Designing a minibinder for a C4-type zinc ribbon domain-containing protein

The surface this binder covers is helical and rich in acidic side chains, with nonpolar ones scattered among them. It belongs to a C4-type zinc ribbon domain-containing protein from Chloroflexota. Every structure and outcome here reflects how a prediction model sees the interface, and none comes from an experiment.

The target sequence is: MSVARQLYQLQEVDLEIESAERALARVISQIGESAEVAKVRQQLEQEQKRLEELKHQQHSAEWEIDDVVTKLTAAEETLFSGRVKNPKELTNLQREVDVLKTQRDHLEEKALEVIERVEQSEASLSEVSKRLETLTAEWQSQQKQLSEEKERLKSVLAALGSKRQLLAGEIEPQAVEFYQGLKKDKGTAVARVEQGICRGCRISLPTTELQQARGGNLVQCSSCGRILFLA

The starting binder, 80 residues long, is: SPLEEALAADEAAKQATLAQLSQERDALVAEAEGRGSDEGVERVKQTYRRLRAMTKLYYLVRANTMRAQWKILMARLNGQ

The binder's first helix touches the target near Phe80, Arg104 and Glu108, while its second runs from the target's Gln120 to Glu77. Each candidate is compared with the baseline, the best design so far. Replacements are always in the binder.

What happens with p.Asp10Gln in the first helix and p.Ala68Thr in the second? The candidate ranks far higher and becomes the baseline. Asp10 formed a salt bridge with the target's Arg104 but sat near the like charge of Glu76, whereas neutral Gln10 has no lasting contact. Thr68 keeps alanine's contact with target Thr73 and adds Thr70. Relief of repulsion or extra packing could explain the gain, but neither is isolated.

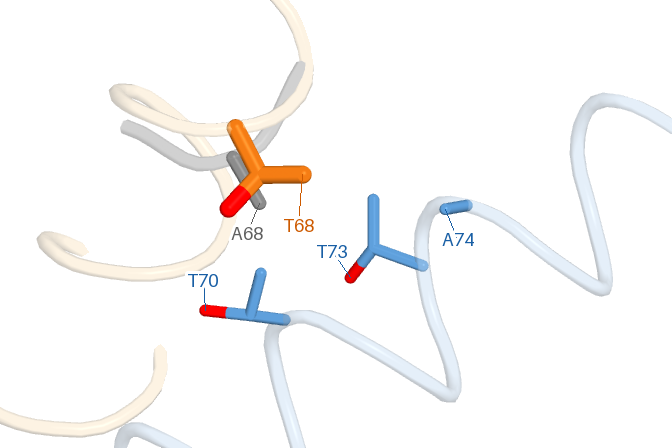
The p.Ala68Thr site beside target Thr70, Thr73 and Ala74, with the old side chain gray, the new one orange and target residues blue. Dashes in these pictures mark polar contacts in a single prediction; the text counts only contacts that most of the models share.

How do p.Arg50Asn, p.Leu57Tyr and p.Asn64Arg fare in the second helix? They are strongly disfavored, and the binder cannot be placed reliably. Arg50 had paired with target Glu116, Leu57 had rested against Glu108 and Ile115, and Asn64 had hydrogen-bonded to Thr70. The lost charge or the bulkier side chains could be responsible.

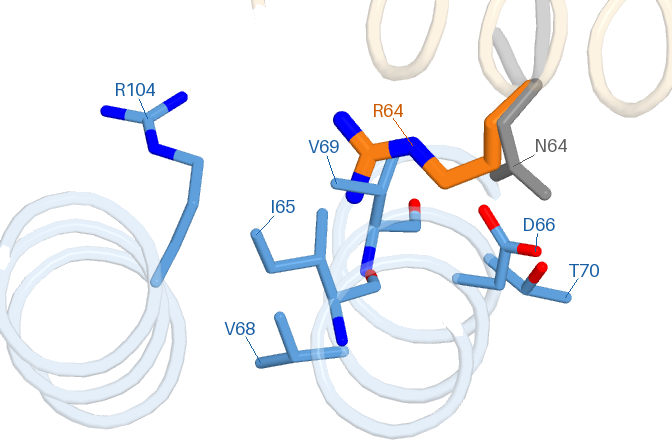
The p.Asn64Arg variant laid onto the earlier pose, near target Asp66, Val69 and Thr70.

What about p.Ala53Asp with p.Val61Asn? The pair comes out far behind, with no dependable binding arrangement predicted. Ala53 lay against target Ile115 and Glu116, and Val61 against Val69. Aspartate would bring negative charge beside a glutamate, and asparagine would put a polar group into a nonpolar contact.

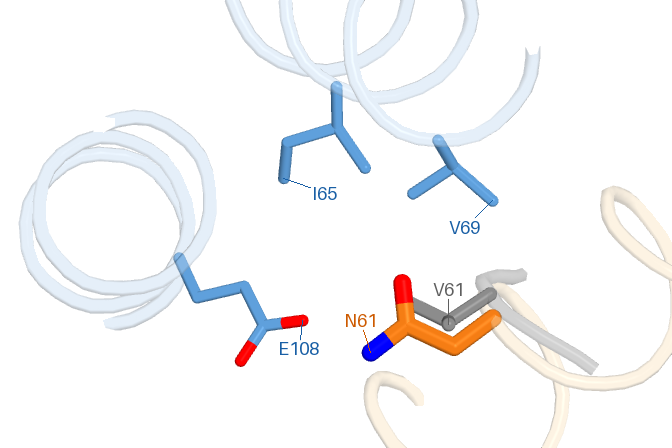
The p.Val61Asn variant laid onto the earlier pose, near target Ile65, Val69 and Glu108.

Where do p.Arg49Asn, p.Lys56Tyr and p.Leu60Asn lead? The candidate ranks far lower, and its position is uncertain. Arg49 had lain along target Glu119 and Gln120, Lys56 had formed a salt bridge with Glu119, and Leu60 had covered Glu62 and Ile65. Giving up both positive charge and nonpolar surface probably suits this patch poorly.

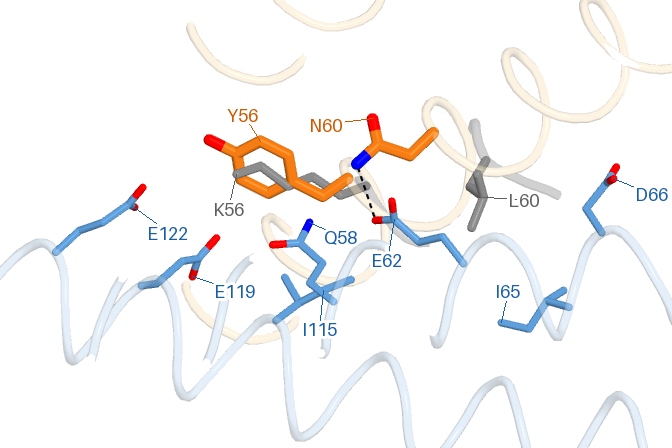
The p.Lys56Tyr and p.Leu60Asn sites, with target Glu62, Ile65, Ile115 and Glu119.

What comes of p.Arg50His, p.Asn64Phe and p.Thr68Ala? The calculation favors them, and all enter the baseline. His50 trades a salt bridge with target Glu116 for a hydrogen bond. Phe64 gives up the hydrogen bonds to Thr70 but spreads over Glu62 and Ile65 as well as Asp66 and Val69. The restored Ala68 touches only Thr73. The ring's broad packing is a plausible cause, though it is not tested alone.

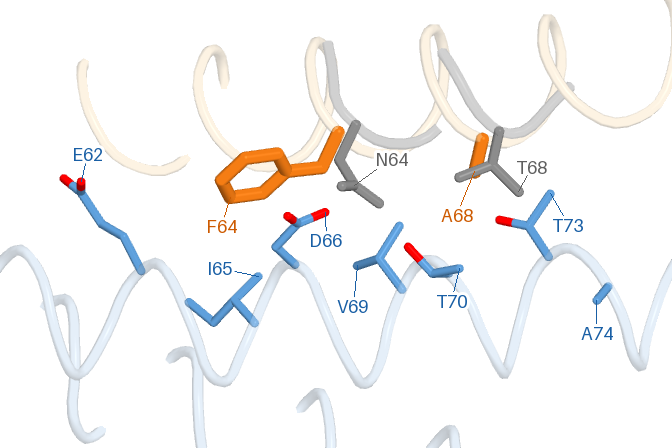
The p.Asn64Phe and p.Thr68Ala sites, with target Glu62, Ile65, Asp66, Val69, Thr70 and Thr73.

How does the calculation treat p.Ala53Met with p.Ile72Tyr? It predicts severe damage and finds no trustworthy placement. Ala53 sat against target Ile115 and Glu116, and Ile72 against Thr73, Ala74 and Glu77. Both new side chains are larger, so crowding at either site is a reasonable guess.

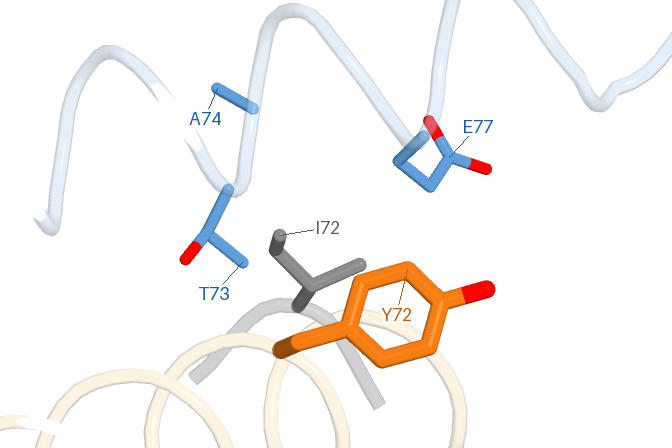
The p.Ile72Tyr site beside target Thr73, Ala74 and Glu77.

What follows from p.Ala53Asn, p.Lys56Tyr and p.Phe64Leu? This candidate falls far behind in the prediction, and its docking is unresolved. It removes the lysine that paired with target Glu119 and the ring that covered Ile65 and Val69. Every larger residue tried at binder position 53 has now fared badly, suggesting limited room, although other replacements always came along.

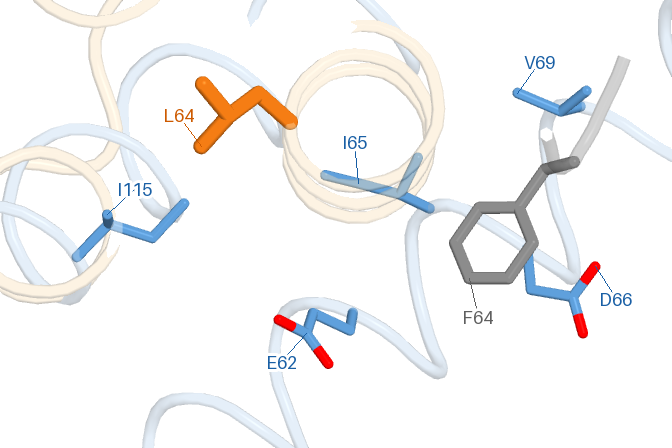
The p.Phe64Leu variant laid onto the earlier pose, near target Glu62, Ile65, Asp66 and Val69.

How do p.Lys56Asn, p.Ile72Ser and p.Arg76Tyr compare? They rank lower. Asn56 only grazes target Ile115 and Glu119, Ser72 keeps just a faint touch on Glu77, and Tyr76 loses arginine's salt bridge to Glu77. These losses seem to outweigh any relief from removing a positive charge near the target's Arg83.

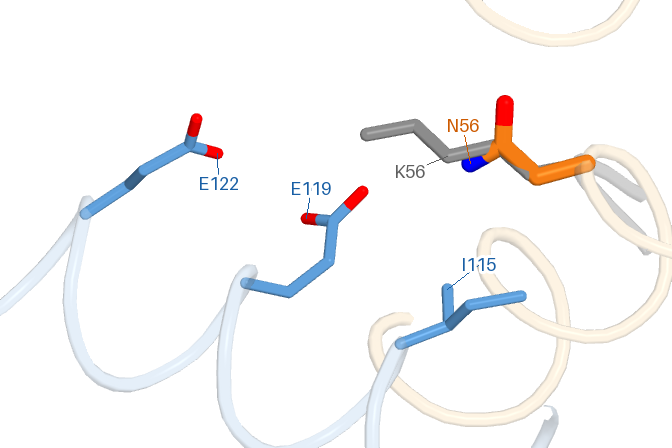
The p.Lys56Asn site beside target Ile115, Glu119 and Glu122.

What is the effect of p.Leu57Lys with p.Val61Ala? The pair is heavily disfavored. Lys57 still meets target Glu108 and Leu112 but loses Ile115, while Ala61 hardly reaches Glu108, which valine had rested against. Even on an acidic surface, positive charge apparently does not make up for lost nonpolar packing.

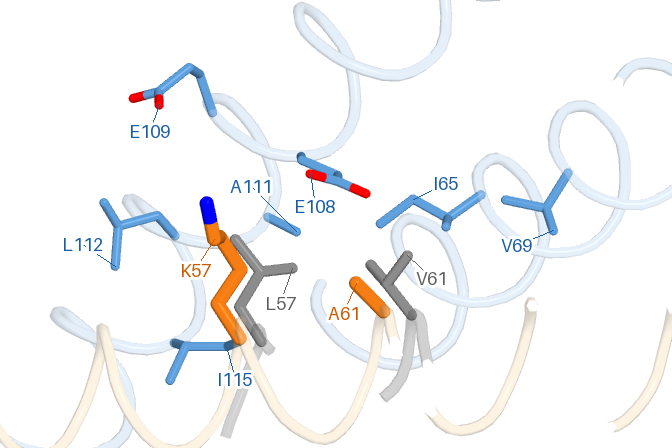
The p.Leu57Lys and p.Val61Ala sites, with target Glu108, Leu112 and Ile115.

What do p.Arg49Lys, p.Lys56Ala and p.Leu60Val do? The candidate comes out behind. Lys49 holds on to target Glu119 but not Gln120, and Val60 retains leucine's contact with Glu62. Ala56 forfeits the Glu119 salt bridge and only brushes Ile115. Shorter side chains appear to thin the interface.

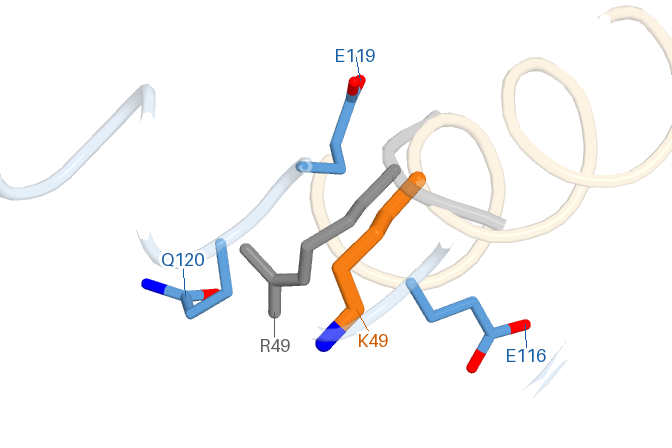
The p.Arg49Lys site beside target Glu116, Glu119 and Gln120.

And p.Ser1Asn at the chain's start, with p.Arg43Glu in the second helix? They are predicted to be tolerated, ranking about level, so the baseline stays. Neither position holds a persistent target contact before or after, which may be why even a charge reversal passes.

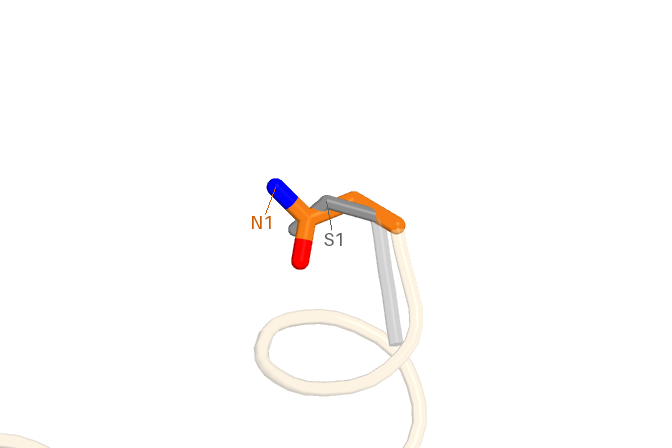
The p.Ser1Asn site, with no target residue close enough to draw.

How do p.Gln10Asp, p.Gln46Lys and p.Met54Glu turn out? The ranking is essentially unchanged, and the baseline is kept. Asp10, like glutamine, has no stable contact here, Lys46 skims target Glu116 as before, and Glu54 leans on Leu112 as methionine did. Binder Lys45 gains a salt bridge to target Glu127 without evident benefit. With both of the first candidate's replacements now reversed at no clear cost, the contacts leave that early gain unexplained.

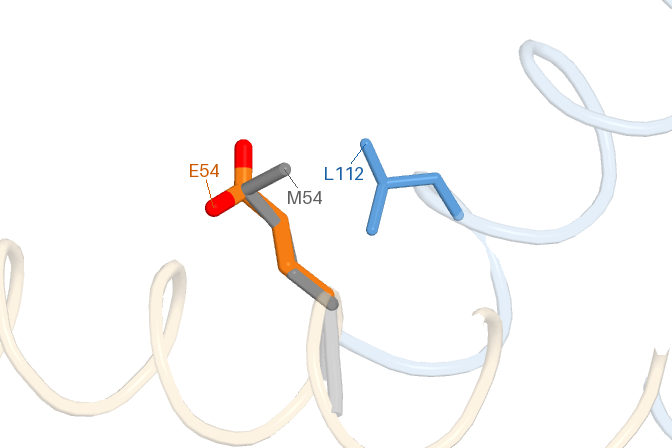
The p.Met54Glu site beside target Leu112.

What results from p.Arg49Pro with p.Leu57Glu? The prediction puts the pair far behind and cannot settle on a complex. Proline could disrupt the helix where Arg49 met target Glu119 and Gln120. Glutamate would place negative charge where Leu57 covered Glu108, Leu112 and Ile115.

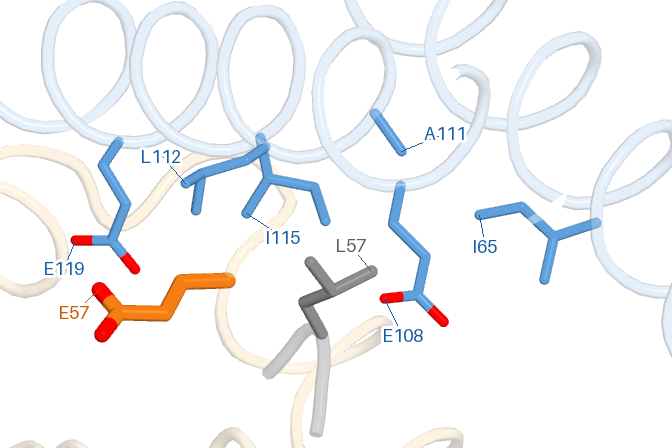
The p.Leu57Glu variant laid onto the earlier pose, near target Glu108, Leu112 and Ile115.

What about p.Gln46Glu, p.Arg49Lys and p.Phe64Ile? They rank far lower. The modelled binder shifts, none of the new residues keeps a firm contact, and Leu57 leaves target Leu112. Isoleucine may be a poor stand-in for the flat ring over Ile65 and Val69, and Glu46 may be repelled by target Glu116.

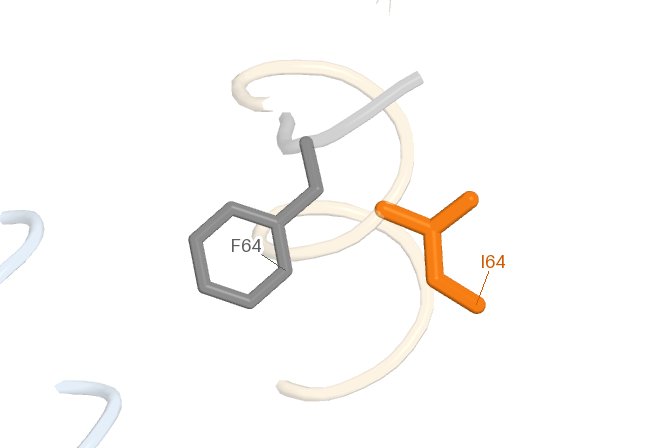
The p.Phe64Ile site, with the old binder laid onto the new pose and no target residue close enough to draw.

How does p.Phe64Asp fare alongside p.Ile72Leu? The calculation strongly disfavors the pair. The binder adopts a different pose, with neither position engaging the target. Aspartate in the old pose would face target Glu62 and Asp66, a likelier problem than leucine's change of shape near Thr73.

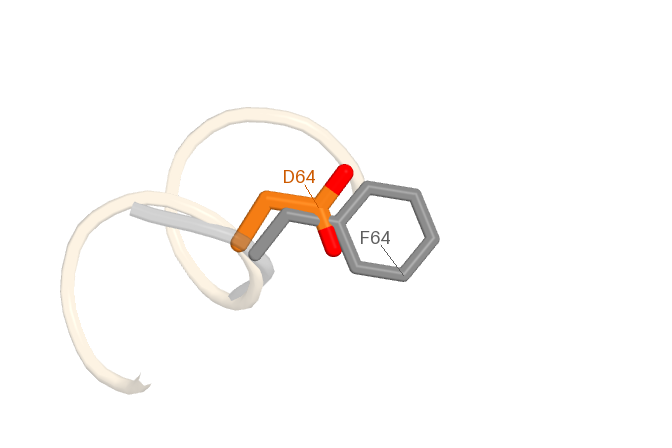
The p.Phe64Asp site, with the old binder laid onto the new pose and no target residue within drawing range.

And p.Phe64Asp alongside p.Arg49Lys? This too is predicted to be highly damaging. The binder again sits differently, and both positions lose their target contacts. Lys49 stayed in contact in an earlier, milder setback that kept Phe64, so suspicion falls mainly on the aspartate.

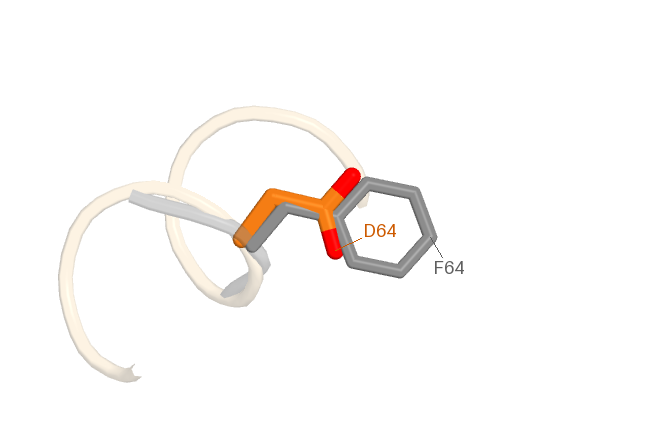
The p.Phe64Asp site in this candidate, with the old binder laid onto the new pose and no target residue drawn.

The best design overall is the fifth candidate, which differs from the start by p.Asp10Gln, p.Arg50His and p.Asn64Phe. It ranks far above the starting binder, and its interface is predicted with confidence.

Its sequence is: SPLEEALAAQEAAKQATLAQLSQERDALVAEAEGRGSDEGVERVKQTYRHLRAMTKLYYLVRAFTMRAQWKILMARLNGQ

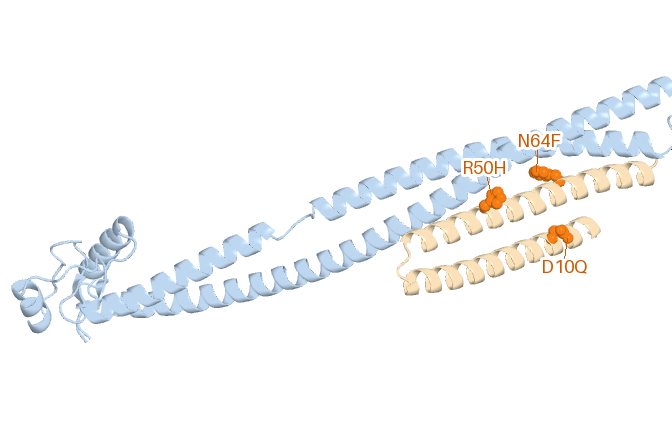
The final complex, with the target pale blue, the binder pale orange and side chains that differ from the start as orange spheres.

For this target, the predictions favor a binder whose second helix carries the interface, with a nonpolar middle and polar or positive flanks. In the middle, they favor aromatic Phe64 over the target's Ile65 and Val69, Leu57 against Leu112 and Ile115, and small Ala53 beside Ile115, supported by the aliphatic Leu60, Val61 and Ile72. On the flanks, binder Arg49, Arg52 and Lys56 gather around target Glu119, His50 hydrogen-bonds to Glu116, and Arg76 pairs with Glu77. Binder positions 1, 43 and 54 look more forgiving.

The predictions disfavor acidic residues at 53, 57 and 64, added bulk at 53, polar side chains in the nonpolar middle, and loss of the lysine at 56. Because every candidate combines replacements, these preferences are inferred from patterns, and whether any design really binds remains unknown.